User: How does a nanobody grip a helical surface where acidic side chains sit among greasy ones? The target is a serine protease from Flavobacteriaceae.

Target sequence: MKMRLLNVVPVLFVLFLSSCTTDTLEELPIVEADNIVLLESEILEIVNDHRTSLDMNKLLYSTVAYKYANIHTDYMISKGSLSHDNFSSRASSIASEEDVELVAENVAKNYDTAEGAFEGWYNSVNHRKTMEGDFTHTAVSVKKDQNGNFYFTQLFYRK

Starting nanobody: QVQLVESGGGLVRTGGSLRLSCAASGSISKNSFIKWYRQAPGLQREWIATIYSPKLKLYASSVEGRFTGSRENEETVYLYLNNLEPEDTAVYYCEVRNLAEQTSYWGQGTQVTVSS

Backbone model:
Amino acid sequence: MKMRLLNVVPVLFVLFLSSCTTDTLEELPIVEADNIVLLESEILEIVNDHRTSLDMNKLLYSTVAYKYANIHTDYMISKGSLSHDNFSSRASSIASEEDVELVAENVAKNYDTAEGAFEGWYNSVNHRKTMEGDFTHTAVSVKKDQNGNFYFTQLFYRK
Amino acid sequence: QVQLVESGGGLVRTGGSLRLSCAASGSISKNSFIKWYRQAPGLQREWIATIYSPKLKLYASSVEGRFTGSRENEETVYLYLNNLEPEDTAVYYCEVRNLAEQTSYWGQGTQVTVSS
């Protein structure tokens, strides 16, 4: 039985889930940070090699997932903290553009290398299970804030 | 640009060991992933290992614990094959993937034959 995206959304979190951030019209606009495309590509390759080492399917890159991963990475940079805020909205937006059965998300910050970010997720049971989940598509967003700190969002979905 | 040559293949008995090398005609960028594949007759090419860094290496389940990859220097990469079995008989290929330039370089392969 397929879960409906709008009614049930599985999400894996870092333990430091978002606090009381709100999406209000009175806040300053979120500034778009530049992508670190090399790290994004490296993480996608490592995650797919990891899945292959477990005899699982490789995930296909999705420009739709990339769009929403970038929006969320900019959001986390604007707040200076990791968050899954607005995950249901991102999942619904992906569903409006694709025919998806499941959406999940991993976030991280303060890693300097793709290997480091991957190991951070691998060493967390919930994040590892997300990378090993029954998905078909993914995208990775990596951006640097003004202080040089890296923020990471990986979105996954099953089509 | 960069040309790769695999070597070190040969005939070995079951339980034997080989060291494969992958030599580049120029420097392998630090931003490159070093990947190893093999292809048995009549089968599709199978990924077996990737070396990302000295600390992160991933292996296919069929070779984990028996094969070890390493990067010797900017021009040479090794794959150590231990406890070889007849099912390991294949042509072994290295690939250097430069993700920054979105390029991939392949060698011609080296034959490994494992006898009973």

Advisor: It has to cover the hydrophobic groups while finding partners for any charges it takes out of water. The structures here are modeled, so every effect on binding is a prediction. Numbering runs sequentially along each chain, without an antibody scheme, and mutations are always the binder's.

User: Does Pro54Ser make a better binder than the starting design?

Advisor: Yes, it's predicted to bind better and becomes the current lead. Neither residue at this CDR2 position keeps a target contact, so any benefit may come from freeing the backbone of proline's ring.

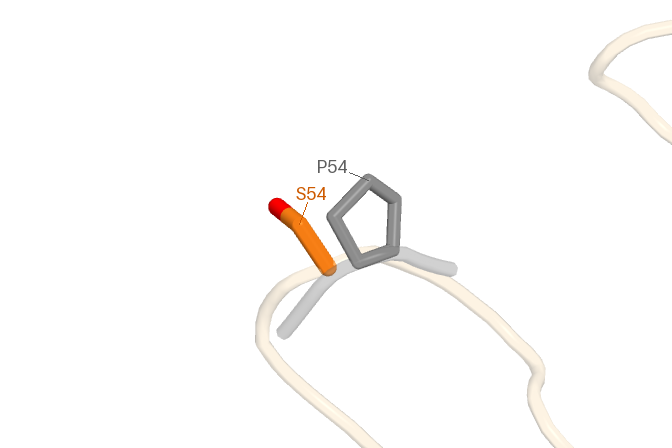
Pro54Ser, with the old side chain gray and the new one orange; target residues, blue in the close-ups, are too distant to appear here. Only one of the repeated predictions is pictured each time, with dashes for its possible hydrogen bonds; the text follows the consensus of the predictions, so the two can differ.

User: Can I order Tyr52Asp without losing binding?

Advisor: No, predicted binding drops sharply. This CDR2 tyrosine lies against the target's Ile46, Asp49 and Glu115 and hydrogen-bonds to Asp49. Aspartate yields no reliable complex, plausibly because it puts negative charge between acids.

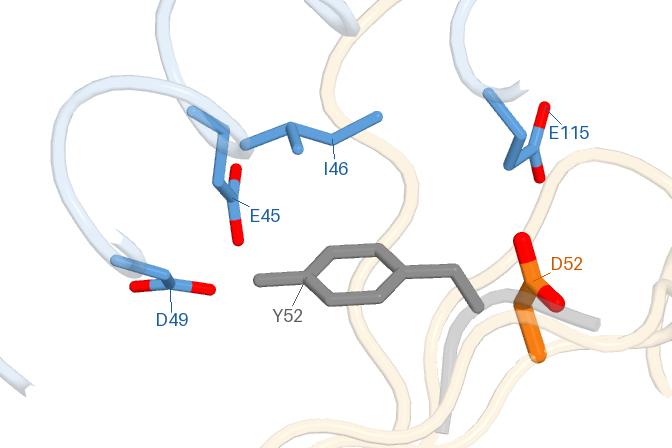
Tyr52Asp laid onto the earlier pose, with target Glu45, Ile46, Asp49 and Glu115.

User: Evaluate the effect of Leu56Tyr on affinity.

Advisor: Predicted affinity decreases greatly. In CDR2, Leu56 nestles against the target's Ile46, Glu115 and Phe118, whereas the tyrosine variant cannot be placed with confidence. The larger ring may not fit with its present neighbors.

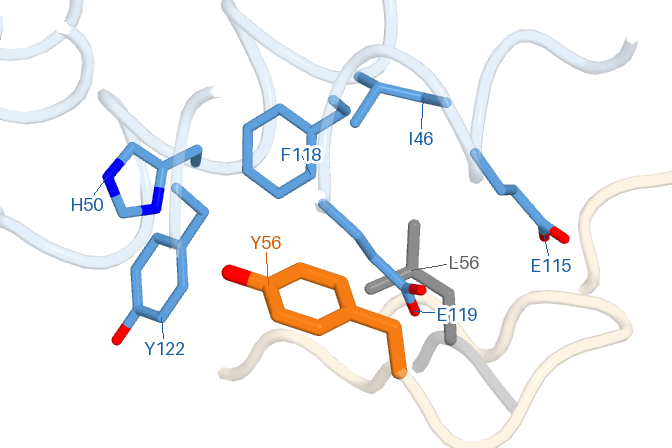
Leu56Tyr beside target Ile46, Glu115 and Phe118.

User: Would you keep or drop Phe33Leu with Tyr52His, Lys55Ala and Tyr59Ile?

Advisor: Drop it; modeled binding suffers badly, with no dependable pose. Phe33 in CDR1 covers the target's Glu42, Glu45 and Ile46, next to the binder's Tyr52, while CDR2's Lys55 and Tyr59 only graze the target. Shrinking both central rings may be the cost, but the four mutations cannot be separated.

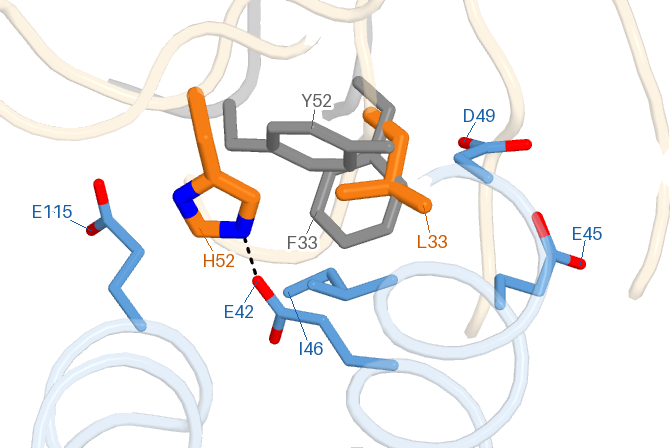
Tyr52His and Phe33Leu near target Glu42, Glu45, Ile46 and Asp49.

User: Is Leu58Asn a better binder than the current lead?

Advisor: No, it's predicted to be far poorer. This CDR2 leucine rests on the target's Asp49 and His50. Asparagine leaves the docking uncertain, perhaps because it offers too little hydrocarbon to cover them.

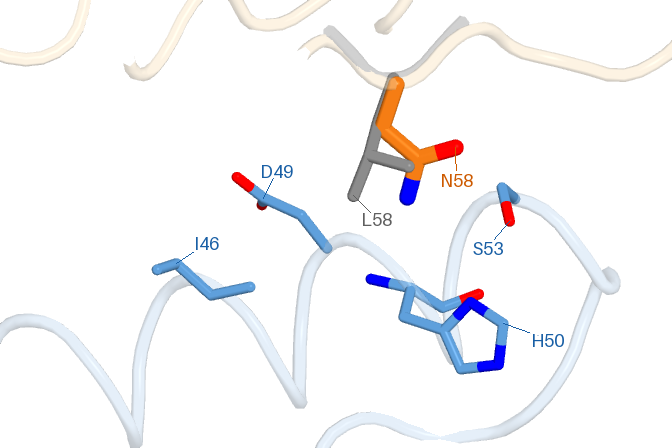
Leu58Asn beside target Asp49 and His50.

User: Can I safely order Leu56Tyr with Leu58Arg and Ala100Leu?

Advisor: Yes, binding is expected to improve, making this the current lead. Tyr56 keeps the target's Ile46 and Glu115, leaves Phe118, and hydrogen-bonds to Asp49 as the binder's Tyr52 stops doing so. Arg58 leaves Asp49, stays on His50 and hydrogen-bonds to the target's Ser53. In CDR3, Leu100 only brushes the target's Leu38, where alanine packed. Since Leu56Tyr fares badly alone, its companions apparently accommodate it.

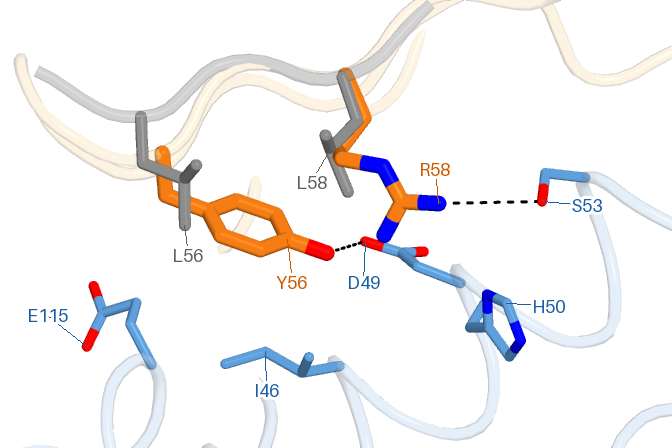
Leu56Tyr and Leu58Arg, the old binder laid onto the new pose, with target Ile46, Asp49, His50, Ser53 and Glu115.

User: What does Lys35Asp do to affinity?

Advisor: Computed affinity falls steeply. Lys35 in CDR1 forms salt bridges with the target's Glu45 and Asp49, despite the target's own Lys58 nearby. Aspartate gives no convincing complex, probably because attraction to both acids becomes repulsion.

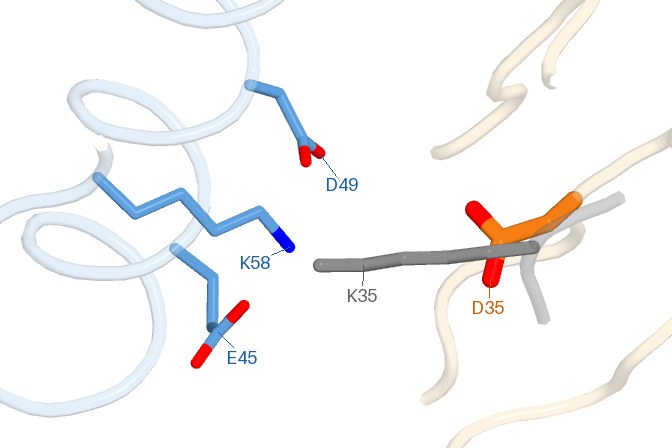
Lys35Asp with target Glu45, Asp49 and Lys58.

User: Keep or drop Thr50Glu?

Advisor: Drop it; predicted binding suffers heavily. Thr50 in CDR2 touches and hydrogen-bonds to the target's Asp49. Glutamate is longer, shares that residue's charge and lacks the hydroxyl, which may explain why no clear pose emerges.

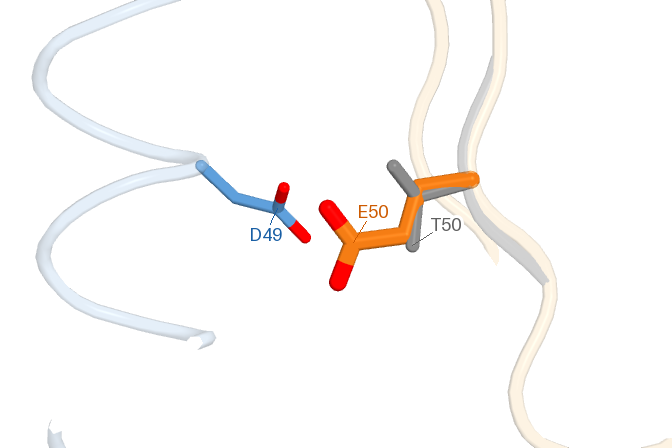
Thr50Glu laid onto the earlier pose, facing target Asp49.

User: Does combining Asn31Tyr, Thr50Ser and Leu99Tyr give a better binder?

Advisor: No, a much poorer one is predicted, with unresolved docking. Asn31 in CDR1 meets the target's Leu38, Thr50 holds Asp49, and Leu99 in CDR3 lies across the target's Ser41, Glu42 and Glu45. Two new rings could crowd the helix, though threonine's lost methyl may also matter.

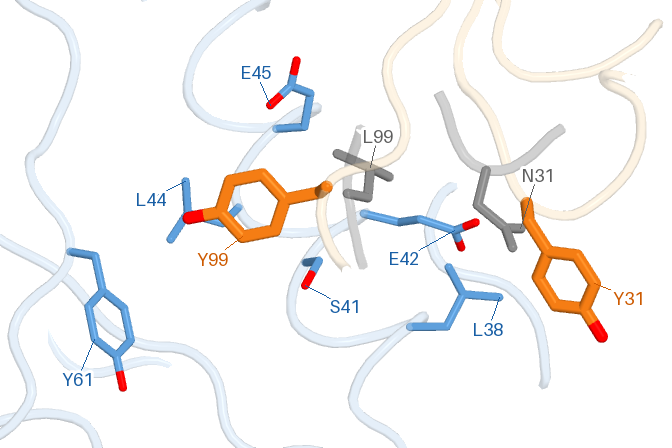
Leu99Tyr and Asn31Tyr near target Leu38, Ser41, Glu42 and Glu45.

User: Can I order Tyr56Asp without worrying about binding?

Advisor: No, binding likely drops a long way in the prediction. Tyr56 contacts the target's Ile46 and Glu115 and bonds to Asp49. Aspartate finds no credible pose, presumably because it covers less and repels the acids.

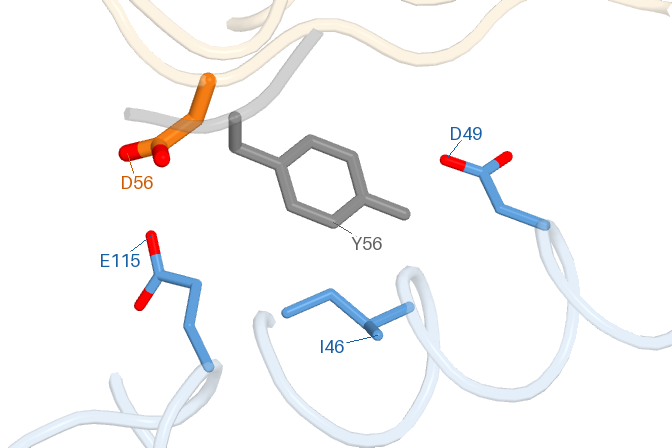
Tyr56Asp laid onto the earlier pose, with target Ile46, Asp49 and Glu115.

User: Evaluate Lys30Ser, Asn31Thr, Tyr52Thr and Leu99Val together.

Advisor: There is no discernible effect on predicted affinity, so the current lead stays. CDR1 position 30 remains out of contact, and Thr31 still meets the target's Leu38. Thr52 trades tyrosine's packing and hydrogen bond at the target's Glu42 for contact with Ile46 and a bond to Glu115. Val99 releases Glu42, which the binder's Phe33 and Ser53 pick up. In this company, position 52 can evidently do without a ring.

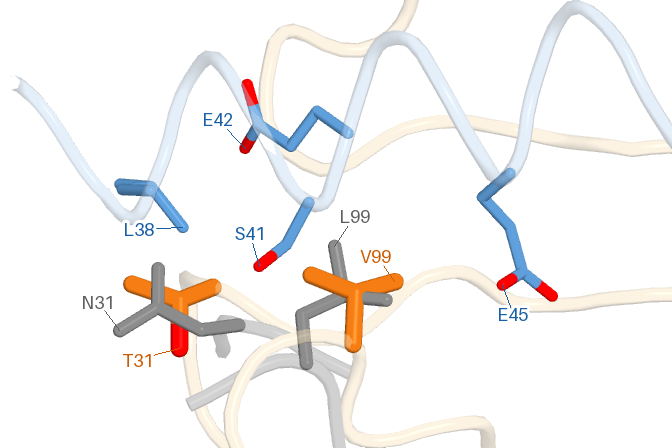
Leu99Val and Asn31Thr with target Leu38, Ser41, Glu42 and Glu45.

User: Would you keep Gln102Leu?

Advisor: Drop it; modeled binding suffers greatly. This CDR3 glutamine just skims the target's Ser41. Leucine instead meets the target's own Leu102 in a shifted pose, and the binder's Leu99 loses Ser41. The greasy side chain may favor a less suitable placement.

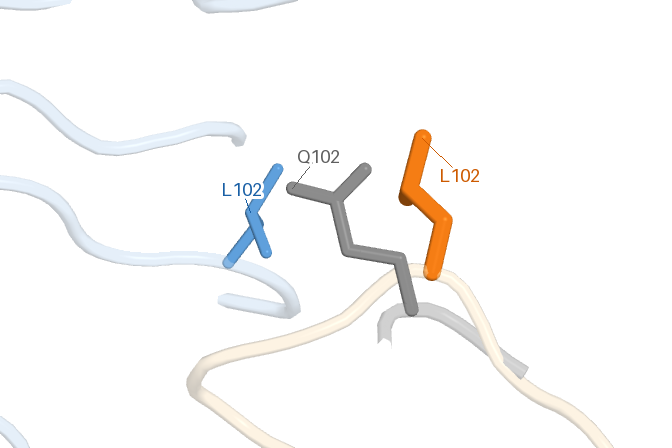
Gln102Leu, the old binder laid onto the new pose, with target Leu102.

User: Is Ser53Gly a better binder than the current lead?

Advisor: No, it's predicted to be far poorer, without a trustworthy pose. The binder's Ser53 hardly reaches the target's Glu115, so contacts don't explain this. Glycine might loosen CDR2.

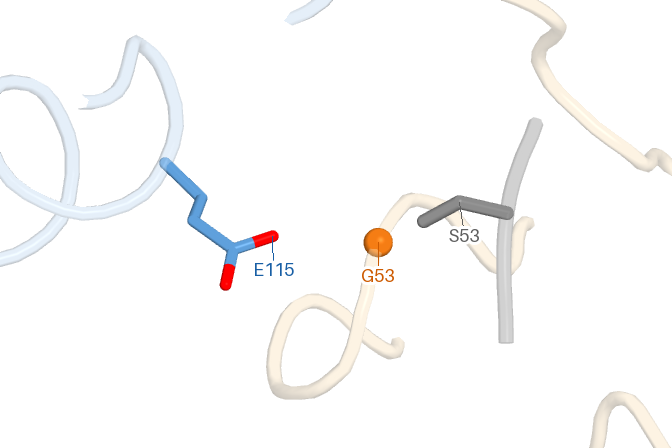
Ser53Gly near target Glu115.

User: Can I order Leu99Val alone without losing binding?

Advisor: Yes, predicted binding improves, and it becomes the current lead. Valine retains the target's Ser41 and Glu45 but gives up Glu42. The binder's Phe33 regains Glu42, while Tyr52 leaves it to pack on Ile46 and hydrogen-bond to Asp49 again. The shorter side chain seems to let those rings resettle, a benefit apparently offset in the earlier four-mutation round.

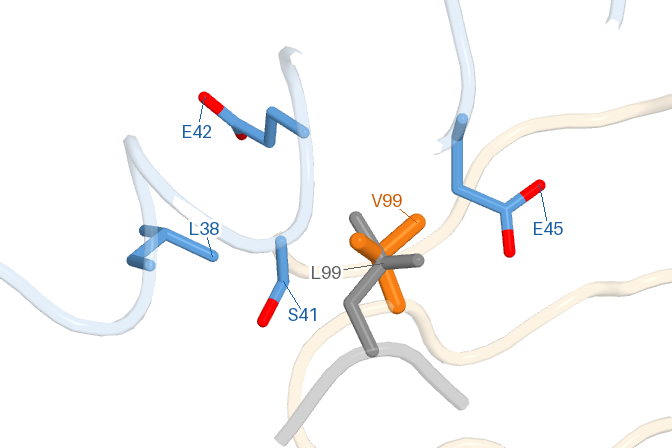
Leu99Val with target Ser41, Glu42 and Glu45.

User: How do Phe33Trp, Lys35Tyr and Leu100Ile affect affinity?

Advisor: Predicted affinity decreases markedly, and the placement becomes unreliable. Phe33 covers the target's Glu42 and Glu45, Lys35 pairs with Glu45 and Asp49, and Leu100 now touches the target's Val37 and Leu38. Lost charge and added bulk are both plausible causes.

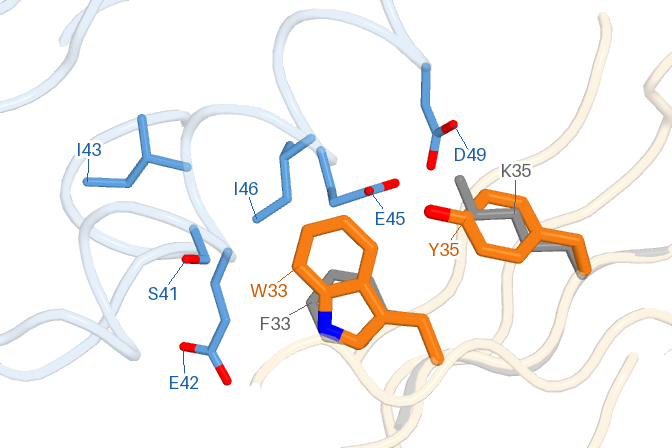
Phe33Trp and Lys35Tyr laid onto the earlier pose, with target Glu42, Glu45 and Asp49.

User: Keep or drop Asn31Thr with Ile34Met, Lys57Val and Arg97Ser?

Advisor: Keep it as the current lead; computed binding improves. Position 31 moves from the target's Leu38 to Ser41, and CDR3's Ser97 replaces arginine's salt bridge to Glu45 with a hydrogen bond. Positions 34 in CDR1 and 57 in CDR2 stay out of contact. Framework Tyr37 gains a hydrogen bond to the target's Lys58, while the binder's Tyr56 and Arg58 lose bonds to Glu119 and His50, respectively. No single mutation can be credited, but the salt bridge appears dispensable here.

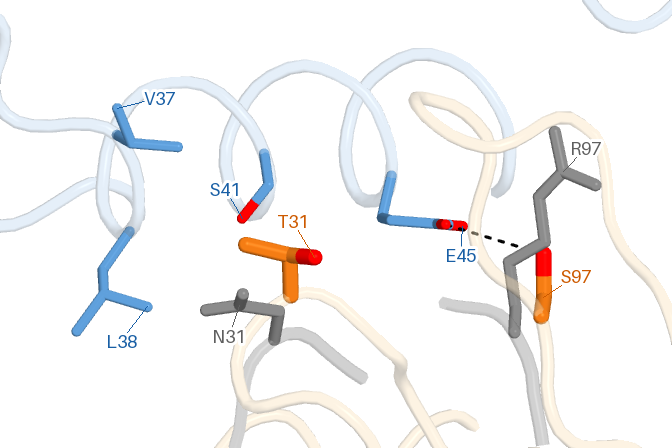
Asn31Thr and Arg97Ser, the old binder laid onto the new pose, with target Leu38, Ser41 and Glu45.

User: Do Thr31Ile, Phe33Gly, Lys35Asp and Leu100Val make a better binder?

Advisor: No, it's predicted to be much poorer, with no settled complex. The binder's Thr31, Phe33 and Leu100 all touch the target's Ser41, and Lys35 bridges Glu45 and Asp49. Reversing that charge is damaging alone in an earlier round, and removing the phenylalanine ring may compound it.

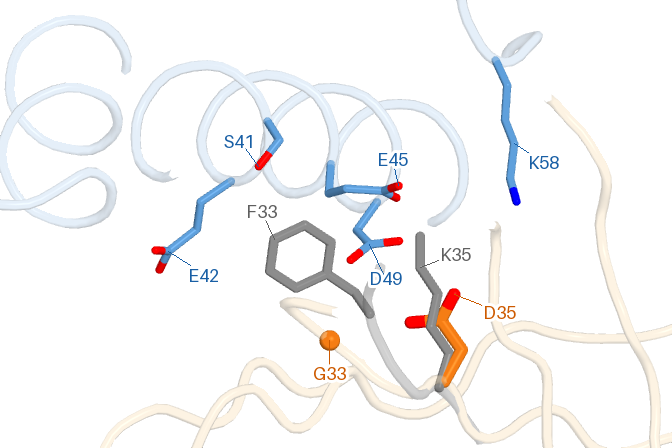
Lys35Asp and Phe33Gly laid onto the earlier pose, with target Ser41, Glu42, Glu45 and Asp49.

User: Can I order Tyr52Gly without losing binding?

Advisor: No, expect a large drop. Tyr52 spans the target's Glu42, Glu45 and Ile46 and bonds to Asp49, whereas glycine holds no lasting contact. The binder's Ser54 gains a hydrogen bond to Glu42, apparently too little compensation. Unlike threonine, glycine offers neither packing surface nor a hydroxyl.

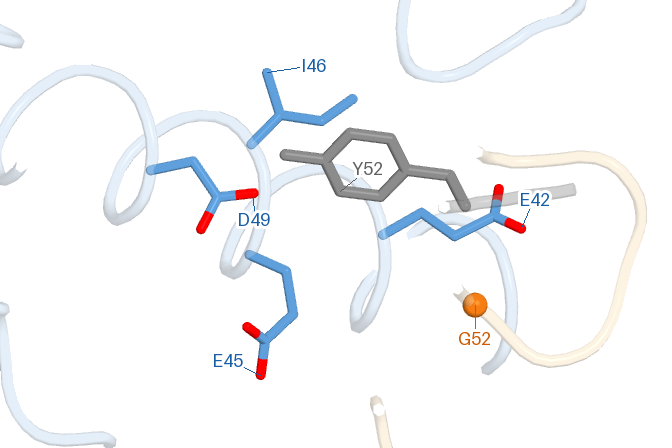
Tyr52Gly with target Glu42, Glu45, Ile46 and Asp49.

User: Which design is best overall?

Advisor: The one carrying Asn31Thr, Ile34Met, Pro54Ser, Leu56Tyr, Lys57Val, Leu58Arg, Arg97Ser, Leu99Val and Ala100Leu. It is predicted to bind far better than the start, with a confidently modeled interface.

Final sequence: QVQLVESGGGLVRTGGSLRLSCAASGSISKTSFMKWYRQAPGLQREWIATIYSSKYVRYASSVEGRFTGSRENEETVYLYLNNLEPEDTAVYYCEVSNVLEQTSYWGQGTQVTVSS

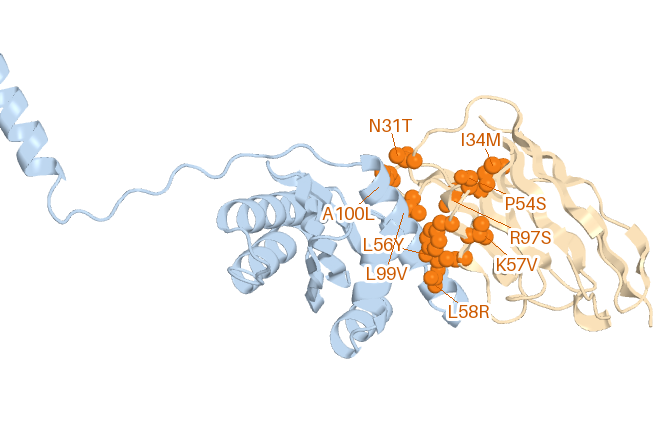
The whole final complex, target pale blue and binder pale orange, with side chains that differ from the start as orange spheres.

User: What does this target want from a binder?

Advisor: The predictions favor positive charge and hydroxyls facing its Glu45 and Asp49. The binder's Lys35 pairs with both, Thr50 and Tyr52 hydrogen-bond to Asp49, and Ser97 bonds to Glu45.

Around those, they favor fitted packing. The binder's Phe33 and Tyr52 cover the target's helix from Ser41 to Ile46, and framework Trp47 covers Asp49, Thr52 and Ser53. The binder's Tyr56 and Arg58, introduced together, both rest on Ile46 and reach Glu115 and Phe118, respectively. Compact valine suits binder position 99, against the target's Leu44 and Glu45, and serine is preferred to proline at binder position 54.

They disfavor acids at binder positions 35, 50, 52 and 56, glycine at 52 or 53, asparagine at 58, leucine at 102, and tyrosine at 56 without its accompanying mutations.